Reshaping a minibinder against an Aeromonas tetratricopeptide repeat protein

Our starting design was an 85-residue minibinder that laid two helices across a tetratricopeptide repeat protein from Aeromonas, or possibly one domain of it. Every structure and binding effect I describe was computed, and none was measured in an experiment.

The target: MEQLQNLKAEGRIEEARQHGLLQLAEHPQDAELHYEVAGLHDNLGREAQAILLYQRAIALGLTGEALRGAWLGLGAPQSSTWRRWRP

The starting binder: SEEEREREIRELKEAIETLRQMIRDAKGIIAYLKERIADLEAEGSSEALAEARRLKKELKEAKRHLKRTKARLKRVKKELEAAKA

Computed backbone of the complex, before any changes:
């Protein structure tokens, strides 16, 4: 997380993406890490990978503001009906 | 590298299946909303009509999501074909 945040802060998004993927390999059940790496892919226009990572973050039990961000990244409505259909 | 290309193809295929499921889910929600709205309008009470109006807003959002998701699927399919070439 520390090295990832440093690269992000310096605007080195492709390097942050590659570092994040290495971290995911070491922590494959980390929901928040999936969400962070999804955002990096999204920023770089890597749409397919971003979608997979957002969905996996949600499936791993993402909560709070990160969960809302993942749903926004997937383009899902924030209405009450959609919340009842989603976990 | 060749390994990286093979991983990209697998990811694109997985994203296509994810997008297809999202489309199925959106269609289910849209069908539910249409039926619920019709029932509420048939009841006709002021409370039912107010709820129907709220659900019509949700229906618009669900339709926009469906349209966007279909467009994403089309783009990802193009990416897959390009990666296979």
């Amino acid at each position: 997380m520390e090295q990832l945040q440093n690269l992000k802060a310096e605007g080195r998004i492709e390097e942050a993406r590659q570092h994040g993927l290495l971290q995911l390999a070491e922590h494959p059940q980390d929901a928040e890490l999936h969400y962070e790496v999804a955002g990096l892919h999204d920023n770089l226009g890597r749409e397919a990978q971003a979608i997979l990572l957002y969905q996996r973050a949600i499936a791993l039990g993402l909560t709070g503001e990160a969960l809302r961000g993942a749903w926004l990244g997937l383009g899902a409505p924030q209405s009450s009906t959609w919340r009842r259909w989603r976990p | 590298s060749e390994e990286e290309r093979e991983r990209e193809i697998r990811e694109l295929k997985e994203a296509i299946e994810t997008l297809r499921q999202m489309i199925r889910d959106a269609k289910g929600i849209i069908a539910y909303l249409k039926e619920r709205i019709a029932d509420l309008e048939a009841e006709g009470s002021s409370e039912a009509l107010a709820e129907a109006r709220r659900l019509k807003k949700e229906l618009k959002e669900a339709k926009r999501h469906l349209k966007r998701t279909k467009a994403r699927l089309k783009r990802v399919k193009k990416e897959l074909e390009a990666a296979k070439a």

Along the binder's first helix, E11, E14, A15, T18 and L19 met a helical stretch of the target that included A48, I51 and L52. Farther on, binder M22 rested on target L74, and binder I29, Y32 and L33 faced a patch formed by target T81, W82 and W85. The second helix ran back alongside, placing E58, E61 and H65 against the target loop from G75 to S79. Beyond them, binder R72 and R75 formed salt bridges with target E47.

1. We begin with I29->F and Y32->F, both on the first helix. The model suggested that these mutations left affinity for the target higher than before. I29 had touched target W82 and W85, and F29 kept both while also reaching T81. F32 stayed on target W85 but gave up the tyrosine's contact with T81. Elsewhere, binder D25 gained a salt bridge to target R86, while binder A62 and H65 came off target W82. Phenyl rings plausibly suited this tryptophan-rich surface, though I cannot divide the credit between them. The pair was carried forward as the running best.

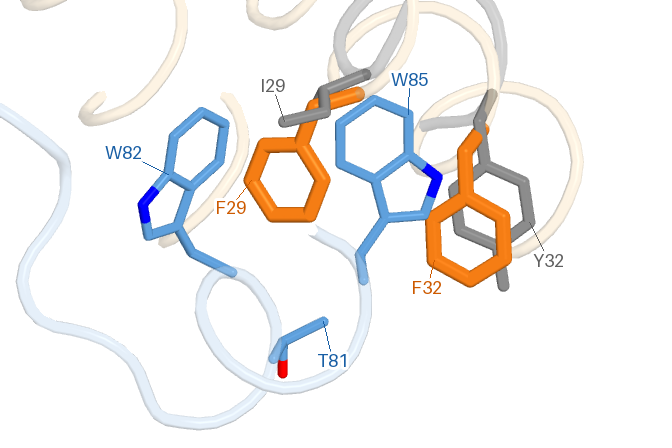
I29->F and Y32->F beside target T81, W82 and W85, with old side chains in gray, new ones in orange and target residues in blue. In every panel, a dashed line is a polar contact in that particular model; some don't hold up in repeat predictions, and the text doesn't count them.

2. Next came E14->W on the first helix and E61->Q on the second. The way I read the prediction, this was a loss for binding. W14 still lay against target L52, but could not replace the glutamate's salt bridge to R56. Binder E61 had touched target P77 and hydrogen-bonded to the backbone of Q78, whereas Q61 found no lasting partner. Either missing polar interaction might explain the decline, and neither mutation was kept.

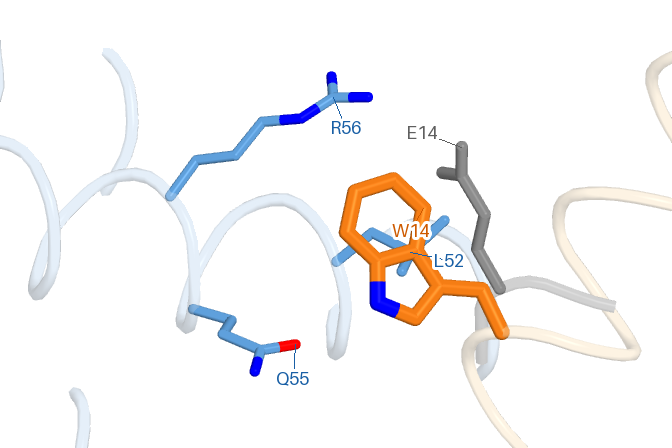
E14->W with target L52, Q55 and R56.

3. This step combined H65->Y and V76->S on the second helix. Assessed for binding to the target, the variant was predicted to hold about as strongly as the running best. Y65 stayed against target G75, A76 and P77 and reached W82, but lost the histidine's hydrogen bond to the G75 backbone. Binder V76 had no stable contact by then, and serine only grazed target A48. Added packing may have offset lost hydrogen bonding. The running best stood.

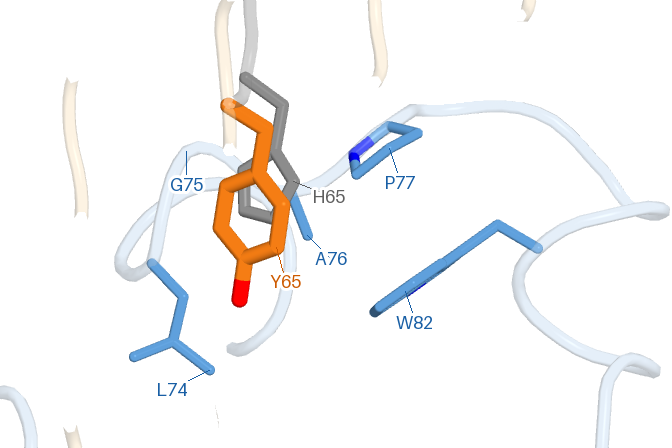
H65->Y among target L74, G75, A76, P77 and W82.

4. Back on the first helix came F32->E and L33->R. The model suggested that they left affinity roughly where it was. F32 had rested on target W85, which E32 only brushed, and R33 was as peripheral as the leucine, skimming target T81 and W85. Binder H65 regained target W82. I infer that the ring at position 32 was not essential, unless other changes made up for it. The pair was set aside.

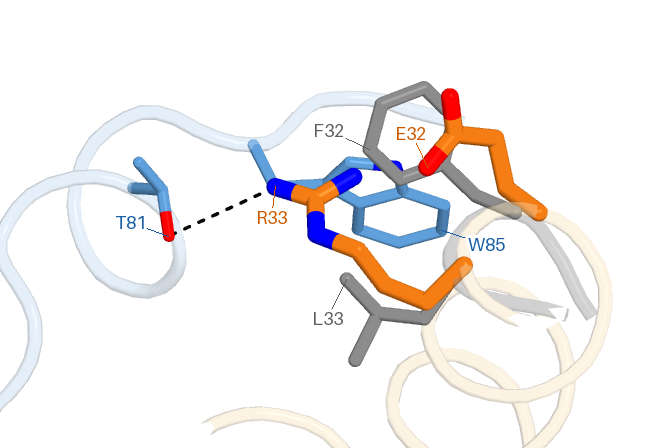
F32->E and L33->R facing target T81 and W85.

5. Now take R54->L and R75->N, on the second helix. As I saw it, these were a setback for predicted binding. R54 had scarcely met target T81, and leucine made no lasting contact. R75, however, had been paired with target E47, and the shorter, neutral asparagine let that salt bridge go. That seems the likelier cause, although the mutations were not separated. Both were dropped.

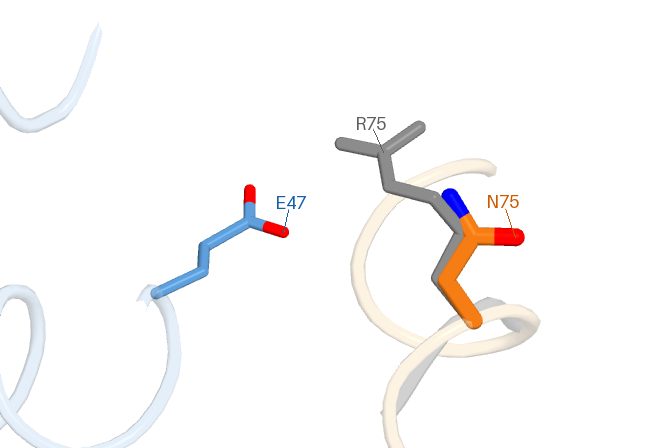
R75->N near target E47.

6. This step paired E11->L on the first helix with R72->W on the second. When its binding was computed, the variant held the target far less strongly than the running best. Binder E11 had hydrogen-bonded to target Q49. R72 had bridged to target E47 while hydrogen-bonding to the backbone of G73 and L74, a combination that tryptophan is poorly equipped to reproduce. I suspect that mattered, but the variant could not be placed reliably on the target, so I have no new contacts to interpret. It was discarded.

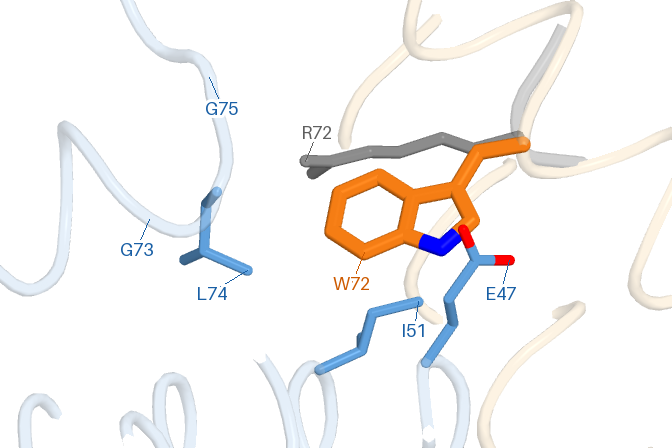
R72->W with target E47, I51, G73, L74 and G75.

7. Then came E11->F and G28->M, both on the first helix. The model put affinity far lower than before. F11 leaned on target Q49 where the glutamate had hydrogen-bonded, and M28 lay against target W85, which the glycine had hardly reached. These contacts do not explain so large a fall, and neither mutation can be blamed alone. The running best was unchanged.

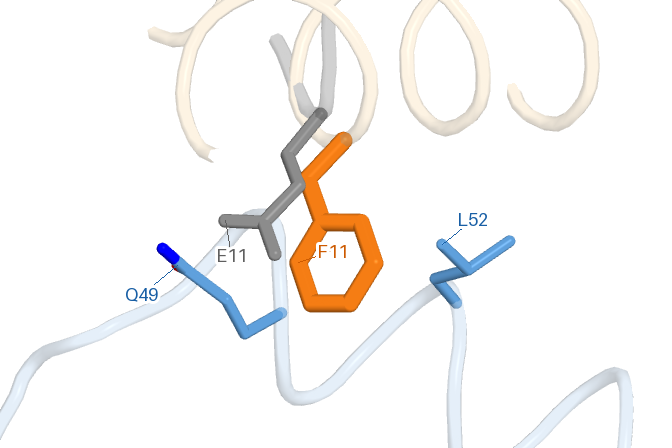
E11->F beside target Q49 and L52.

8. On the second helix, E61->D and A62->M arrived together. To my eye, the prediction made them a non-event for binding. The shorter D61 kept target P77 but lost the hydrogen bond to the Q78 backbone. M62 settled against target P77 and W82, where alanine had only skimmed P77, and binder H65 stopped packing against target G75. Small gains and losses may have cancelled, and the pair was not retained.

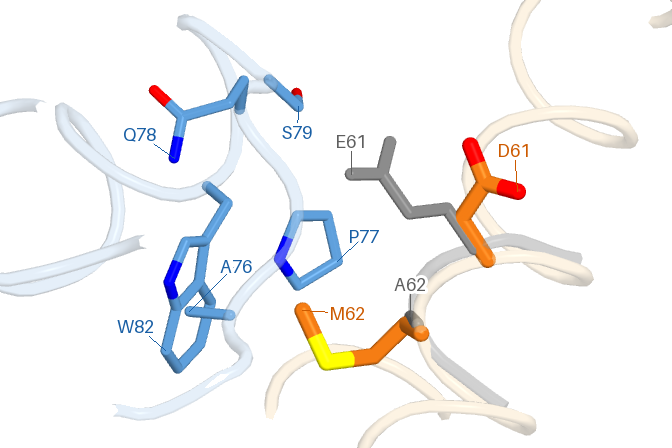
E61->D and A62->M with target A76, P77, Q78, S79 and W82.

9. Here E11->I was made alone. Its binding to the target was predicted to be about as strong as that of the running best. Isoleucine replaced the hydrogen bond to target Q49 with simple packing against the same residue. That suggests the bond was dispensable, and it points toward R72->W as the main trouble in step 6, although leucine and isoleucine need not behave alike. E11 stayed.

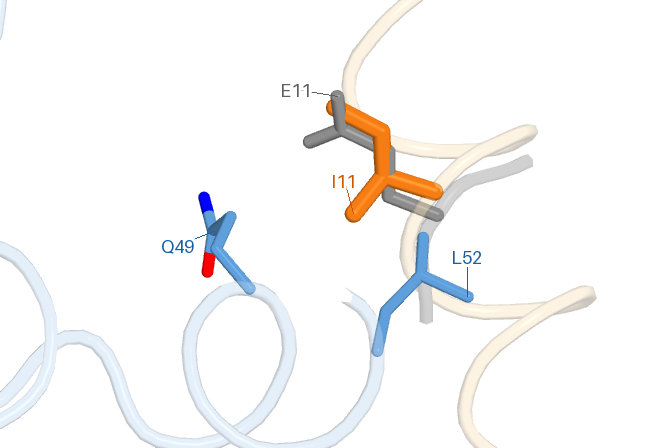
E11->I next to target Q49 and L52.

10. This step joined E11->F to its neighbour L12->M. The model suggested that the pair lowered affinity. F11 lay against target Q49 and L52 without the glutamate's hydrogen bond, while M12, like the leucine, only grazed target A48. Binder E8 gained a salt bridge to target R46, and binder D25 lost its bridge to target R86. Both variants with F11 had now fared poorly while isoleucine was tolerated, so a bulky ring may fit badly here, though it was never tested alone. Neither mutation was kept.

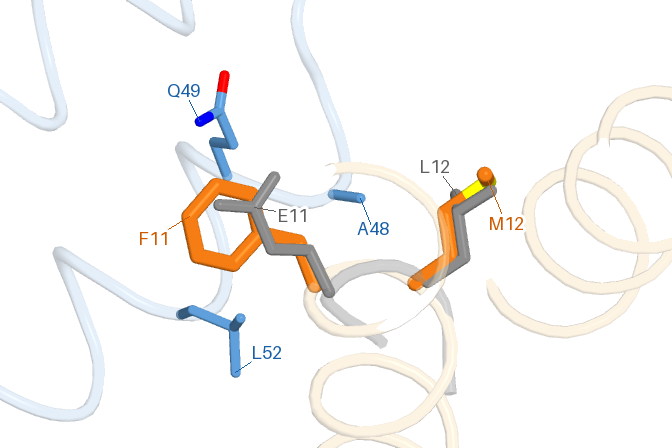
E11->F and L12->M with target A48, Q49 and L52.

11. Now consider E61->D by itself. The way I saw it, this made no real difference to predicted binding. The glutamate had reached target P77 and the backbone of Q78, while this aspartate held no steady contact. Those interactions apparently contributed little, which makes E14->W the more probable culprit in step 2. The running best kept E61.

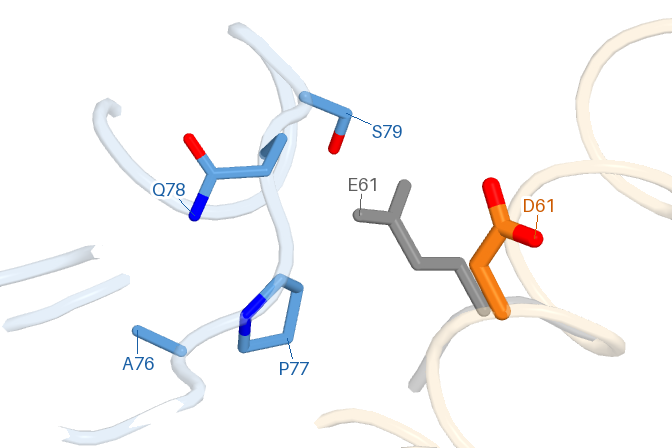
E61->D along target A76, P77, Q78 and S79.

12. Next were F29->L on the first helix and R72->K on the second. Assessed against the target, this variant was expected to bind less strongly than the running best. L29 kept target W82 and W85 but lost T81. K72 preserved the hydrogen bonds to the backbone of target G73 and L74, yet no longer engaged E47. Arginine's broad guanidinium group may serve backbone and carboxylate together in a way lysine did not, but the smaller side chain at 29 could also have cost something. Both mutations were dropped.

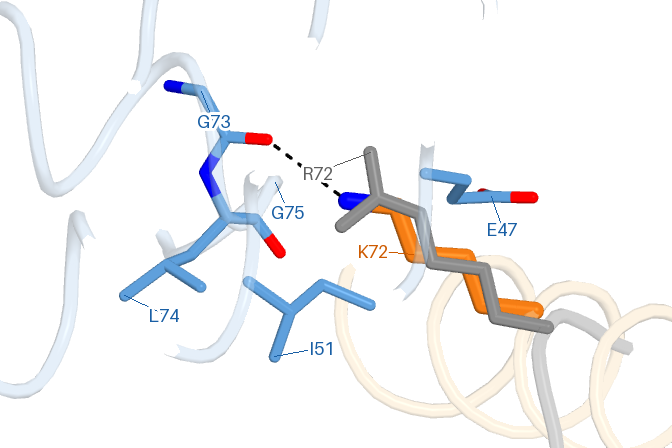
R72->K among target E47, I51, G73, L74 and G75.

13. This step made A26->I, on the first helix. The model suggested that it left affinity far higher than before. Alanine had hardly reached target W82, whereas isoleucine fitted against both P77 and W82. I infer that the larger, branched hydrophobic side chain filled a gap between the loop and the tryptophan. Contacts shifted along the helix too: binder A15 met target I51, binder M22 met target W71, and binder T18 hydrogen-bonded to target Q55, while binder E11 and D25 lost their polar links. As the only mutation, I26 earned the credit, and it joined the running best.

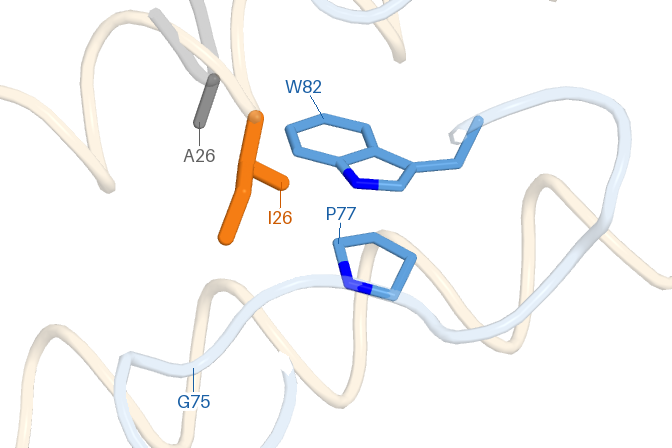
A26->I with target G75, P77 and W82.

14. On the second helix came R75->F. I read the computed result as a loss for binding. The ring lay against target E47 but could not supply the arginine's salt bridge. A close approach between the negative charges of binder E79 and target E47 also disappeared, evidently without compensating. Together with step 5, this argues for a positive charge at position 75, and the arginine stayed.

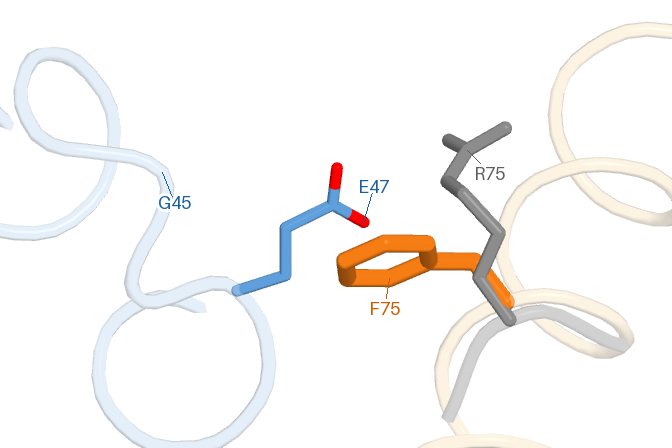
R75->F beside target G45 and E47.

15. Then came H65->Q and R68->W, also on the second helix. In the modelled assessment, the variant bound more strongly than the running best. Q65 kept the hydrogen bond to the backbone of target G75, gave up the one to A76, and added G75 to its packing against A76 and P77. R68 had only brushed target L72, and W68 had no consistent partner. Binder L12 gained contact with target A48, as did binder E61 with target P77. A flexible amide may have followed the loop more closely, but the contacts do not settle which mutation helped. Both were carried forward.

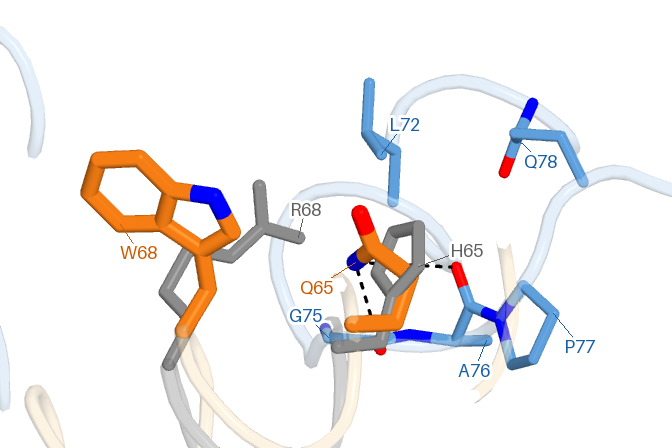
H65->Q and R68->W with target L72, G75, A76, P77 and Q78.

16. This step combined T18->Y and G28->M on the first helix. The model suggested that they left affinity lower than before. Y18 kept target I51, lost the threonine's hydrogen bond to Q55, and both touched L74 and hydrogen-bonded to its backbone. M28 again reached target W85, which glycine had only skimmed. Meanwhile binder M22 lost target W71 and L74, and binder F29 lost target P77. The tyrosine may have crowded out M22, or M28 may have disturbed the fit, since it also appeared in step 7. Neither was kept.

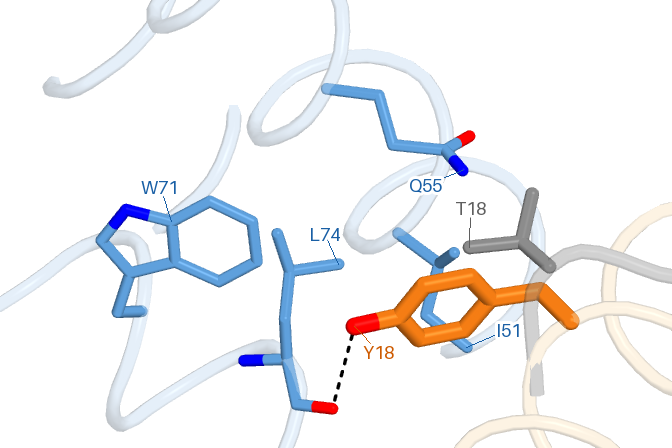
T18->Y among target I51, Q55, W71 and L74.

The best design overall was therefore the one from step 15, carrying A26->I, I29->F, Y32->F, H65->Q and R68->W. It was predicted to bind far better than the starting design, and its interface was modelled with confidence.

The final binder: SEEEREREIRELKEAIETLRQMIRDIKGFIAFLKERIADLEAEGSSEALAEARRLKKELKEAKRQLKWTKARLKRVKKELEAAKA

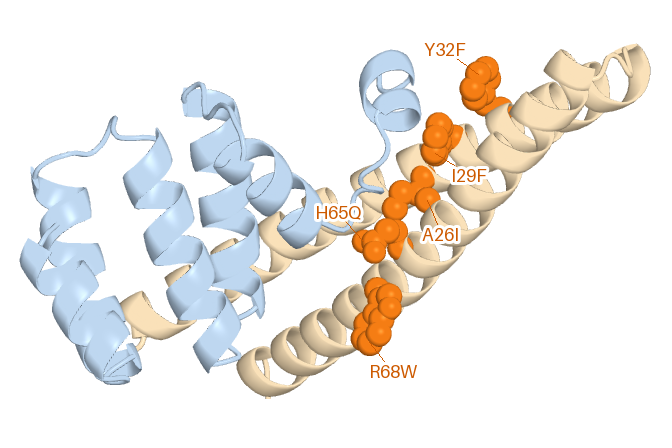
The whole final complex, with the target in pale blue, the binder in pale orange and the side chains that differ from the start as orange spheres.

So what did this target want? Above all, the predictions favored hydrophobic side chains against target P77, W82 and W85. Isoleucine at binder position 26 was the clearest case, with M22 and F29 covering the surface on either side, while the ring at 32 seemed more negotiable. Along the target loop, the favored design used polar side chains for hydrogen bonding: binder Q65 and T69 to the backbone of target G75, and binder E58 to target S79 and T81. Remember that Q65 was only tested together with W68. At target E47, the predictions favored arginine at both binder positions 72 and 75.

They argued against giving up those salt bridges and, less certainly because the mutations came in pairs, against large aromatics at binder positions 11, 14 and 18 or methionine at 28. A new contact was often not enough. What the predictions favored most was filling the space beside target P77 and W82 while leaving the charged anchors in place.